# Nanobody variants against glutamate racemase

Target, glutamate racemase from Alphaproteobacteria: MPIGVFDSGFGGLTVLGALRQKFPEQDFLYLGDTAHAPYGERSEQEVLDLTMAGCRYLFGRGCGLIVLACNTASAIALRPMQEYFVPADRRVLGVLVPMIEEIAARPWHGAEQVARPVEDVLFFATPGTVRSGAFARELALRATGPKVHSVACGGLVEALEQGRSEDAGRLVRGYVAEALAMAPAPDVAVLGCTHYPLMEAAFRSALPDDVRVLSQGTLVARALERYLRRFPQFAGGGGGLELVTSGDAATVCAGAERLFGVTLPFKAM

Starting nanobody (VHH): QLQLVESGGGLVQAGGSMRLSCAASRNYPIGAMGWHRQAPGKQRELVAKIWIGFPTYADSVKGRFTISRDNTKNTVYLQMNSLKVEDTAVYYCAAWEVSQRELYWGQGTQVTVSS

Predicted complex (target, then binder):
Amino acid sequence: MPIGVFDSGFGGLTVLGALRQKFPEQDFLYLGDTAHAPYGERSEQEVLDLTMAGCRYLFGRGCGLIVLACNTASAIALRPMQEYFVPADRRVLGVLVPMIEEIAARPWHGAEQVARPVEDVLFFATPGTVRSGAFARELALRATGPKVHSVACGGLVEALEQGRSEDAGRLVRGYVAEALAMAPAPDVAVLGCTHYPLMEAAFRSALPDDVRVLSQGTLVARALERYLRRFPQFAGGGGGLELVTSGDAATVCAGAERLFGVTLPFKAM
Amino acid sequence: QLQLVESGGGLVQAGGSMRLSCAASRNYPIGAMGWHRQAPGKQRELVAKIWIGFPTYADSVKGRFTISRDNTKNTVYLQMNSLKVEDTAVYYCAAWEVSQRELYWGQGTQVTVSS
Repeated sequence: MPIGVFDSGFGGLTVLGALRQKFPEQDFLYLGDTAHAPYGERSEQEVLDLTMAGCRYLFGRGCGLIVLACNTASAIALRPMQEYFVPADRRVLGVLVPMIEEIAARPWHGAEQVARPVEDVLFFATPGTVRSGAFARELALRATGPKVHSVACGGLVEALEQGRSEDAGRLVRGYVAEALAMAPAPDVAVLGCTHYPLMEAAFRSALPDDVRVLSQGTLVARALERYLRRFPQFAGGGGGLELVTSGDAATVCAGAERLFGVTLPFKAM
Repeated sequence: QLQLVESGGGLVQAGGSMRLSCAASRNYPIGAMGWHRQAPGKQRELVAKIWIGFPTYADSVKGRFTISRDNTKNTVYLQMNSLKVEDTAVYYCAAWEVSQRELYWGQGTQVTVSS
């Protein structure tokens, strides 16, 4: 059966892409609710209602499991939906909790090399995300070992969007240096913004070789792998992909091409 | 400025295999990456491109060529199997630079498939 991926717009494509890399044989159905984007300016009730409608659509299309790639939907809608909306034989996962659980998990694998324990996490995110304190708070609720060292990467999204590529590289190097001053021997660096994977090579280049660089999508993909081992009934397919939008499909396709240089065949709902 | 470093190519017998690679400068925001090819007397055509888990292939190479990417190095790889004489062309790496919304091209790499 397909795994559903829900987002308010284009940001979820970076999560979907990481999931497809990790699970090349898995069917996915992506819904971008572009007709109602952005979610960040909407009331909590509106976000909940829109997220439930999107998940109802995906369940009706045969998804048993849905990943909420939207940060706003994950933060606002996930818990109420799990308590009052999601049927007992279905599942909805957000990006925040699965990501945190992957970081907090004790390193182990039977036949595979065990990763060393995560003690220090660098968290690169937008200033607003850092100011919220949400990532550090949620990690602390679930684990007592890892420490989070947050870096507010002011100007980085703007540099990427406004055509200042050389500024983006300089900002990445500067923010990594700031992070290493706080935590000289970190275990993991988390790219906590959907735009930051565009600079993943720059982050990788600036960090020590032994630091794992993890994107939001990569962390969700690892958490999903652990989840599917426990609940294999949600997995399956032959690597199929369907992209659906609530907005105008031609406009959405053109937007993805202009921003990422990729042709993605979105259909209308 | 953004640079593309290509490697691989050369002469191979029909039915053989070859691997191309292309690395874009690591300090740039790179979207889709891939290859186009141009045979003598023909227009340049897309062979394959990829952005994070979203590969696209020309019909003529589906099932024989595989594109993959290492985002930590801004590097794309093209594995070419079951090569045919008609795959003979100059293969140009291409990378989409996100901030400037521009497609950048490599110098080109000759691939020659002999019968």

Numbering runs sequentially along each chain, without an antibody scheme. All structures and outcomes here are computed predictions, and none has been tested experimentally.

The site is mostly helical. The binder's CDR1 lies against target Leu160, Ser165 and the stretch around Met199. CDR2 covers a largely hydrophobic patch that includes target Leu13, Leu16 and Gly17. CDR3 sits between target Ser165 and a helix ending in Arg258, Leu259 and Phe260. Each design is compared with the baseline, the best design so far.

## Design 1: R26L

Relative to the starting baseline, R26L is predicted to leave complex formation unaffected. In CDR1, both residues rest on target Ala201 and form a backbone hydrogen bond with target Ala202, so the arginine's charge appears dispensable. Binder Gln100 also gains a hydrogen bond to the backbone of target Gly163. The baseline keeps Arg26.

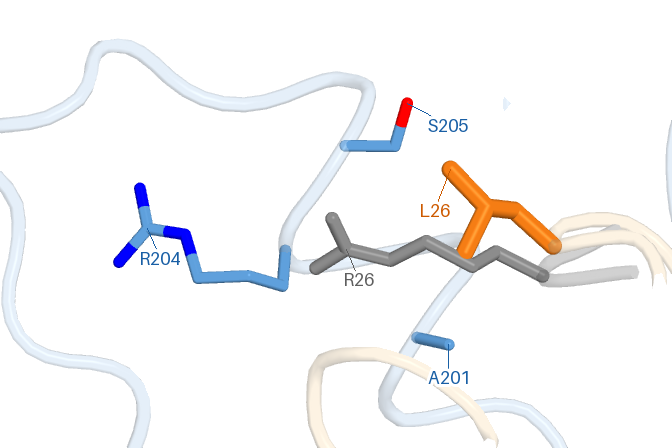
R26L near target Ala201, Arg204 and Ser205, with the old side chain gray, the new one orange and target residues blue. Dashes in these pictures mark polar contacts in a single prediction; the text counts only contacts that most of the models share.

## Design 2: W96R

For the W96R variant, predicted binding improves. In CDR3, Trp96 lies against target Phe260 and Gly261. Arg96 keeps the Gly261 contact and hydrogen-bonds to the backbone of target Arg258. Nearby, binder Ser99 trades its contact with target Gly163 for hydrogen bonds to the backbones of target Glu161 and Leu259, while binder Gln100 bonds to the Gly163 backbone.

The end of a helix exposes carbonyl oxygens, which plausibly suit a positively charged donor better than an aromatic ring. W96R joins the baseline.

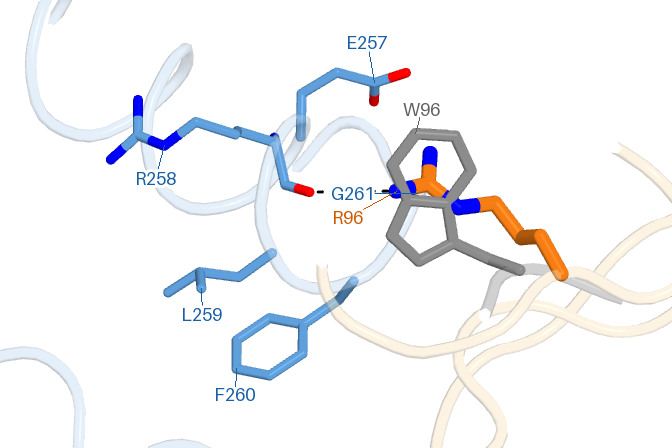
W96R beside target residues Glu257 through Gly261.

## Design 3: G53Q

G53Q seems to diminish modelled affinity sharply. In CDR2, Gly53 hydrogen-bonds through its backbone to target Arg20. The variant cannot be placed reliably on the target, so its contacts are unknown. One possibility is that a long polar side chain fits poorly beside the hydrophobic patch. Gly53 stays.

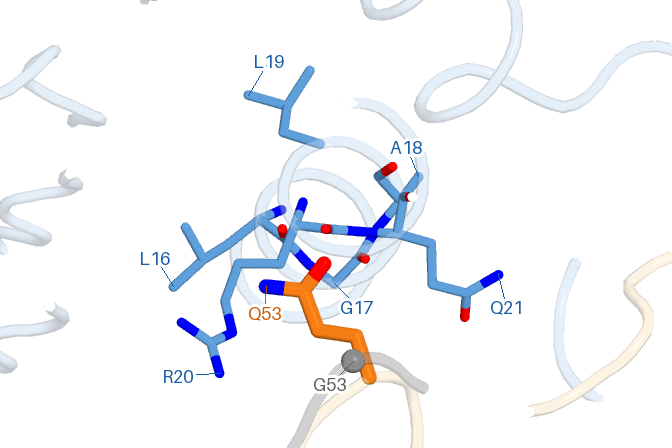
G53Q laid onto the baseline pose, near target Leu16, Gly17, Arg20 and Gln21.

## Design 4: G53R

If the binder takes on G53R, its engagement with the target is expected to be severely impaired. Again, no dependable binding arrangement emerges. Arginine may share glutamine's difficulty in settling a polar group here, and its charge could also repel target Arg20. The mutation is dropped.

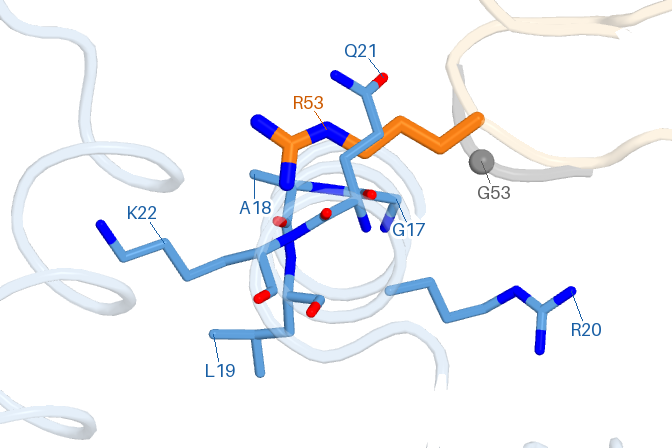
G53R laid onto the baseline pose, near target Gly17, Arg20 and Gln21.

## Design 5: P29E

Relative to the baseline, P29E is predicted to disfavor complex formation. Pro29 in CDR1 nestles against target Leu160, Ser165 and Met199, whereas Glu29 only grazes Met199 and Ala202. The pose shifts: binder Arg26 loses its hold on target Ala201 and Ala202, and binder Trp51 exchanges target Thr14 for Leu264. A compact, rigid proline probably suits this fairly nonpolar spot better than a flexible acid. Pro29 stays.

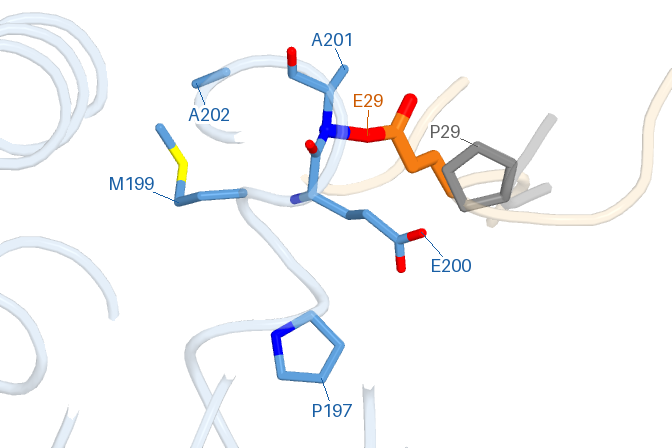
P29E near target Met199, Ala201 and Ala202, with the old binder laid onto the new pose.

## Design 6: S99A

For the S99A variant, computed binding improves. Ala99 in CDR3 gives up serine's hydrogen bond to the backbone of target Glu161 but keeps the backbone pairing with target Leu259. The contacts alone do not explain the gain. Perhaps the hydroxyl costs more to strip of water than its bond repays. S99A is carried forward with W96R.

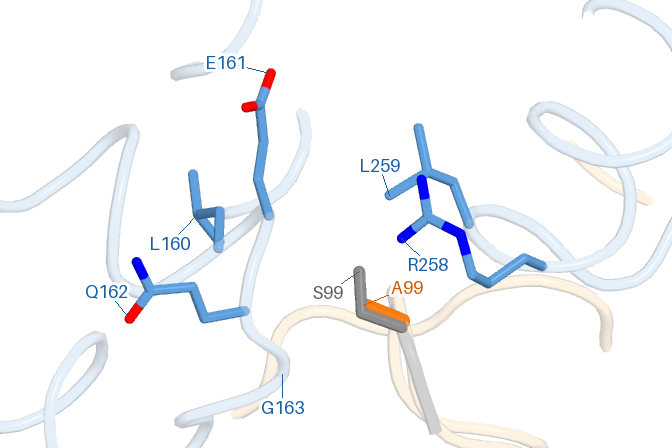
S99A among target Leu160, Glu161, Arg258 and Leu259.

## Design 7: Y28H

Y28H seems to leave predicted affinity intact. Tyr28 in CDR1 leans on target Ser165, while the smaller histidine makes only faint contact with target Leu198 and Met199. This suggests that the tyrosine's packing contributes little. With no clear gain, the baseline keeps Tyr28.

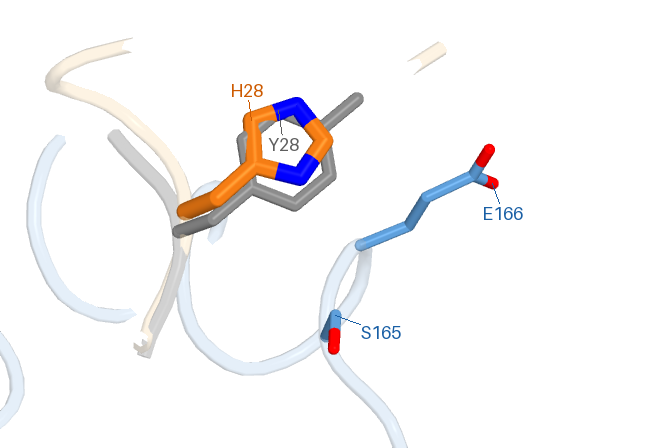
Y28H beside target Ser165 and Glu166.

## Design 8: E97L

If the binder takes on E97L, its engagement with the target is expected to be enhanced. Glu97 in CDR3 hydrogen-bonds to target Ser165. Leu97 only brushes target Ser165 and Leu259, and binder Gln100 takes over the bond to Ser165.

With so little new packing, the benefit may come from removing a negative charge near target Glu161 and Glu166, or from a better-seated loop. E97L joins the baseline.

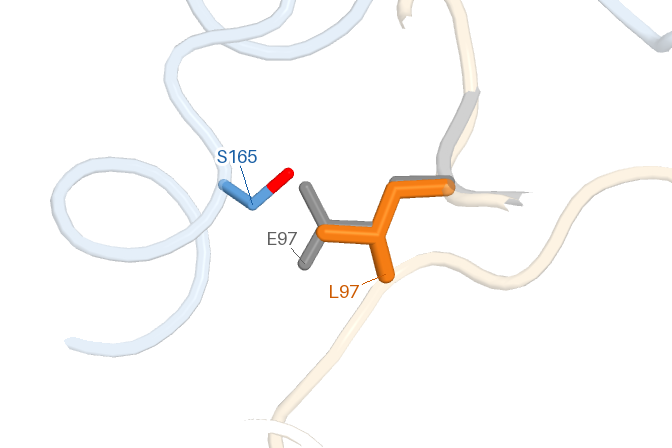
E97L beside target Ser165.

## Design 9: A32S

Relative to the baseline, A32S appears to make little difference to modelled complex formation. Either CDR1 residue forms a backbone hydrogen bond with target Phe260 and touches target Gly261. The added hydroxyl finds no partner on the target, and a new contact between binder Phe54 and target Leu13 brings no evident benefit. Ala32 stays.

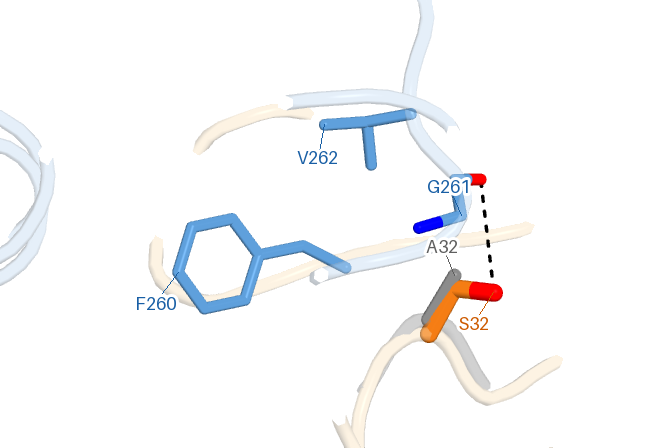
A32S beside target Phe260, Gly261 and Val262.

## Design 10: K49H

For the K49H variant, predicted binding persists essentially unchanged. Lys49 in CDR2 donates a hydrogen bond to the backbone of target Gly261, which the shorter histidine scarcely reaches. The bond seems to be worth little, perhaps because water can replace it. The baseline keeps Lys49.

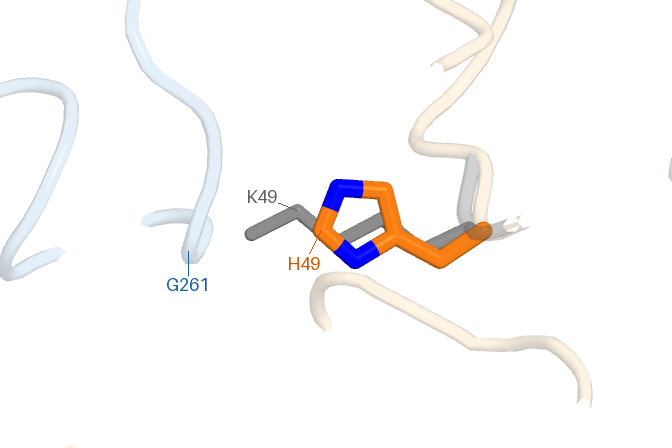
K49H beside target Gly261.

## Design 11: R96K

R96K seems to leave computed affinity intact. In the current baseline, Arg96 bonds to the backbones of target Glu257 and Arg258 and touches Gly261. Lys96 loses the Glu257 bond, retains the other contacts and adds packing against target Phe260, while binder Gln100 settles against target Gly163. Either positive donor apparently serves this helix end. Arg96 stays.

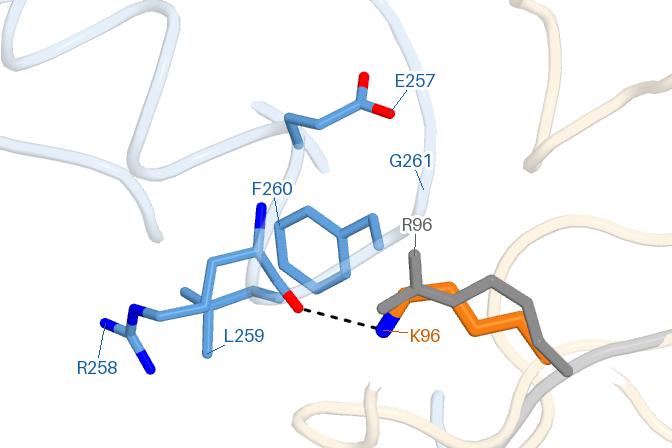
R96K beside target residues Glu257 through Gly261.

## Design 12: G53L

If the binder takes on G53L, its engagement is predicted to be preserved. Leu53 exchanges glycine's hydrogen bond to target Arg20 for packing against target Leu16. Binder Trp51 swaps target Leu198 for Leu264, and binder Phe54 and Ala99 lose contact with target Arg20 and Glu161, respectively.

Size alone therefore seems not to explain the glutamine and arginine results. A nonpolar side chain may offset its disruption by joining the hydrophobic patch. The baseline keeps Gly53.

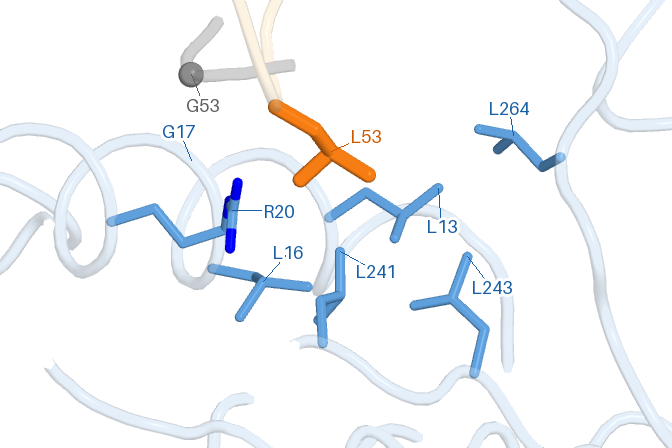
G53L among target Leu13, Leu16, Arg20, Leu241 and Leu264.

## Design 13: L97Y

Relative to the baseline, L97Y is predicted to strongly disfavor complex formation. Where Leu97 hardly meets the target, Tyr97 presses on target Ser165, as does binder Tyr28. These added contacts do not account for the loss. The bulky, polar-tipped ring may crowd the space between CDR1 and CDR3. Leu97 stays.

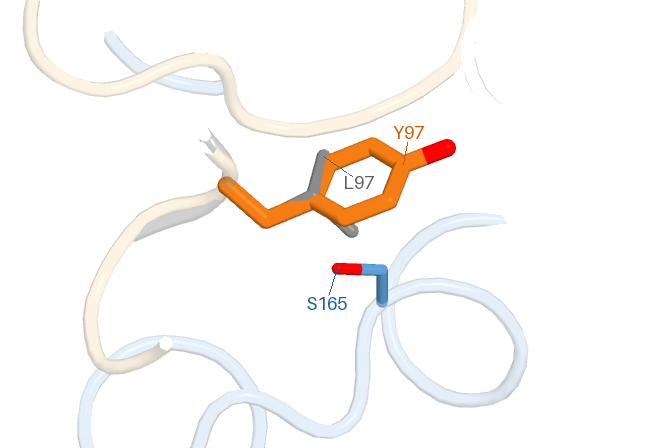
L97Y beside target Ser165.

## Design 14: P29F

For the P29F variant, modelled binding deteriorates greatly. Phe29 keeps proline's contacts with target Ser165 and Met199 and reaches Ala168, Gly169 and Ala202, but loses Leu160. Binder Val98 moves from target Leu198 to Leu160, binder Gln100 loses its bond to target Ser165, and binder Phe54 picks up target Leu13. Since glutamate also fares worse here, proline's shape and rigidity probably matter more than added hydrophobic surface. Pro29 stays.

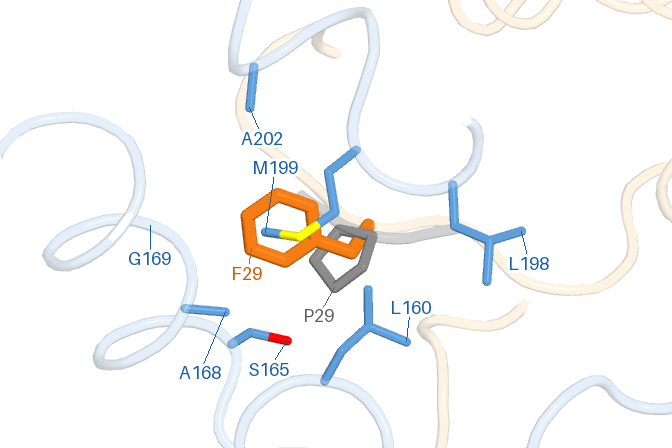
P29F among target Leu160, Ser165, Gly169, Met199 and Ala202.

## The resulting design

The best design carries W96R, E97L and S99A, all in CDR3. It is predicted to bind far better than the start, and its interface is modelled with confidence.

Final sequence: QLQLVESGGGLVQAGGSMRLSCAASRNYPIGAMGWHRQAPGKQRELVAKIWIGFPTYADSVKGRFTISRDNTKNTVYLQMNSLKVEDTAVYYCAARLVAQRELYWGQGTQVTVSS

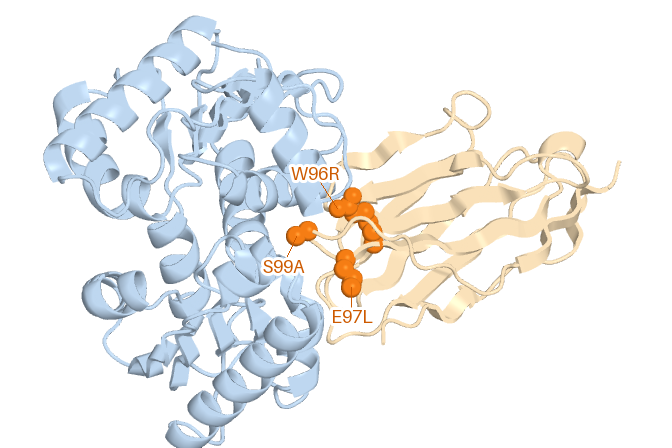
The final complex, with the target pale blue, the binder pale orange and the W96R, E97L and S99A side chains as orange spheres.

## What this target wants from a binder

The predictions favor a positive hydrogen-bond donor, arginine or lysine, at binder position 96, facing the backbone around target Arg258. They prefer leucine at binder position 97 and alanine at 99, with Ala99 bonded to the backbone of target Leu259 and binder Gln100 bonded to target Gly163 and Ser165.

In CDR1, they favor a compact Pro29 against target Leu160 and Met199. Binder positions 26 and 32 supply backbone bonds and tolerate the substitutions tried. Binder Trp51, Ile52 and Phe54 cover the hydrophobic patch and Val98 meets target Leu198, although their importance is inferred from contacts alone.

On the binder, the predictions argue against long polar side chains at 53, where glycine or leucine serves, against glutamate or phenylalanine at 29, and against glutamate or tyrosine at 97.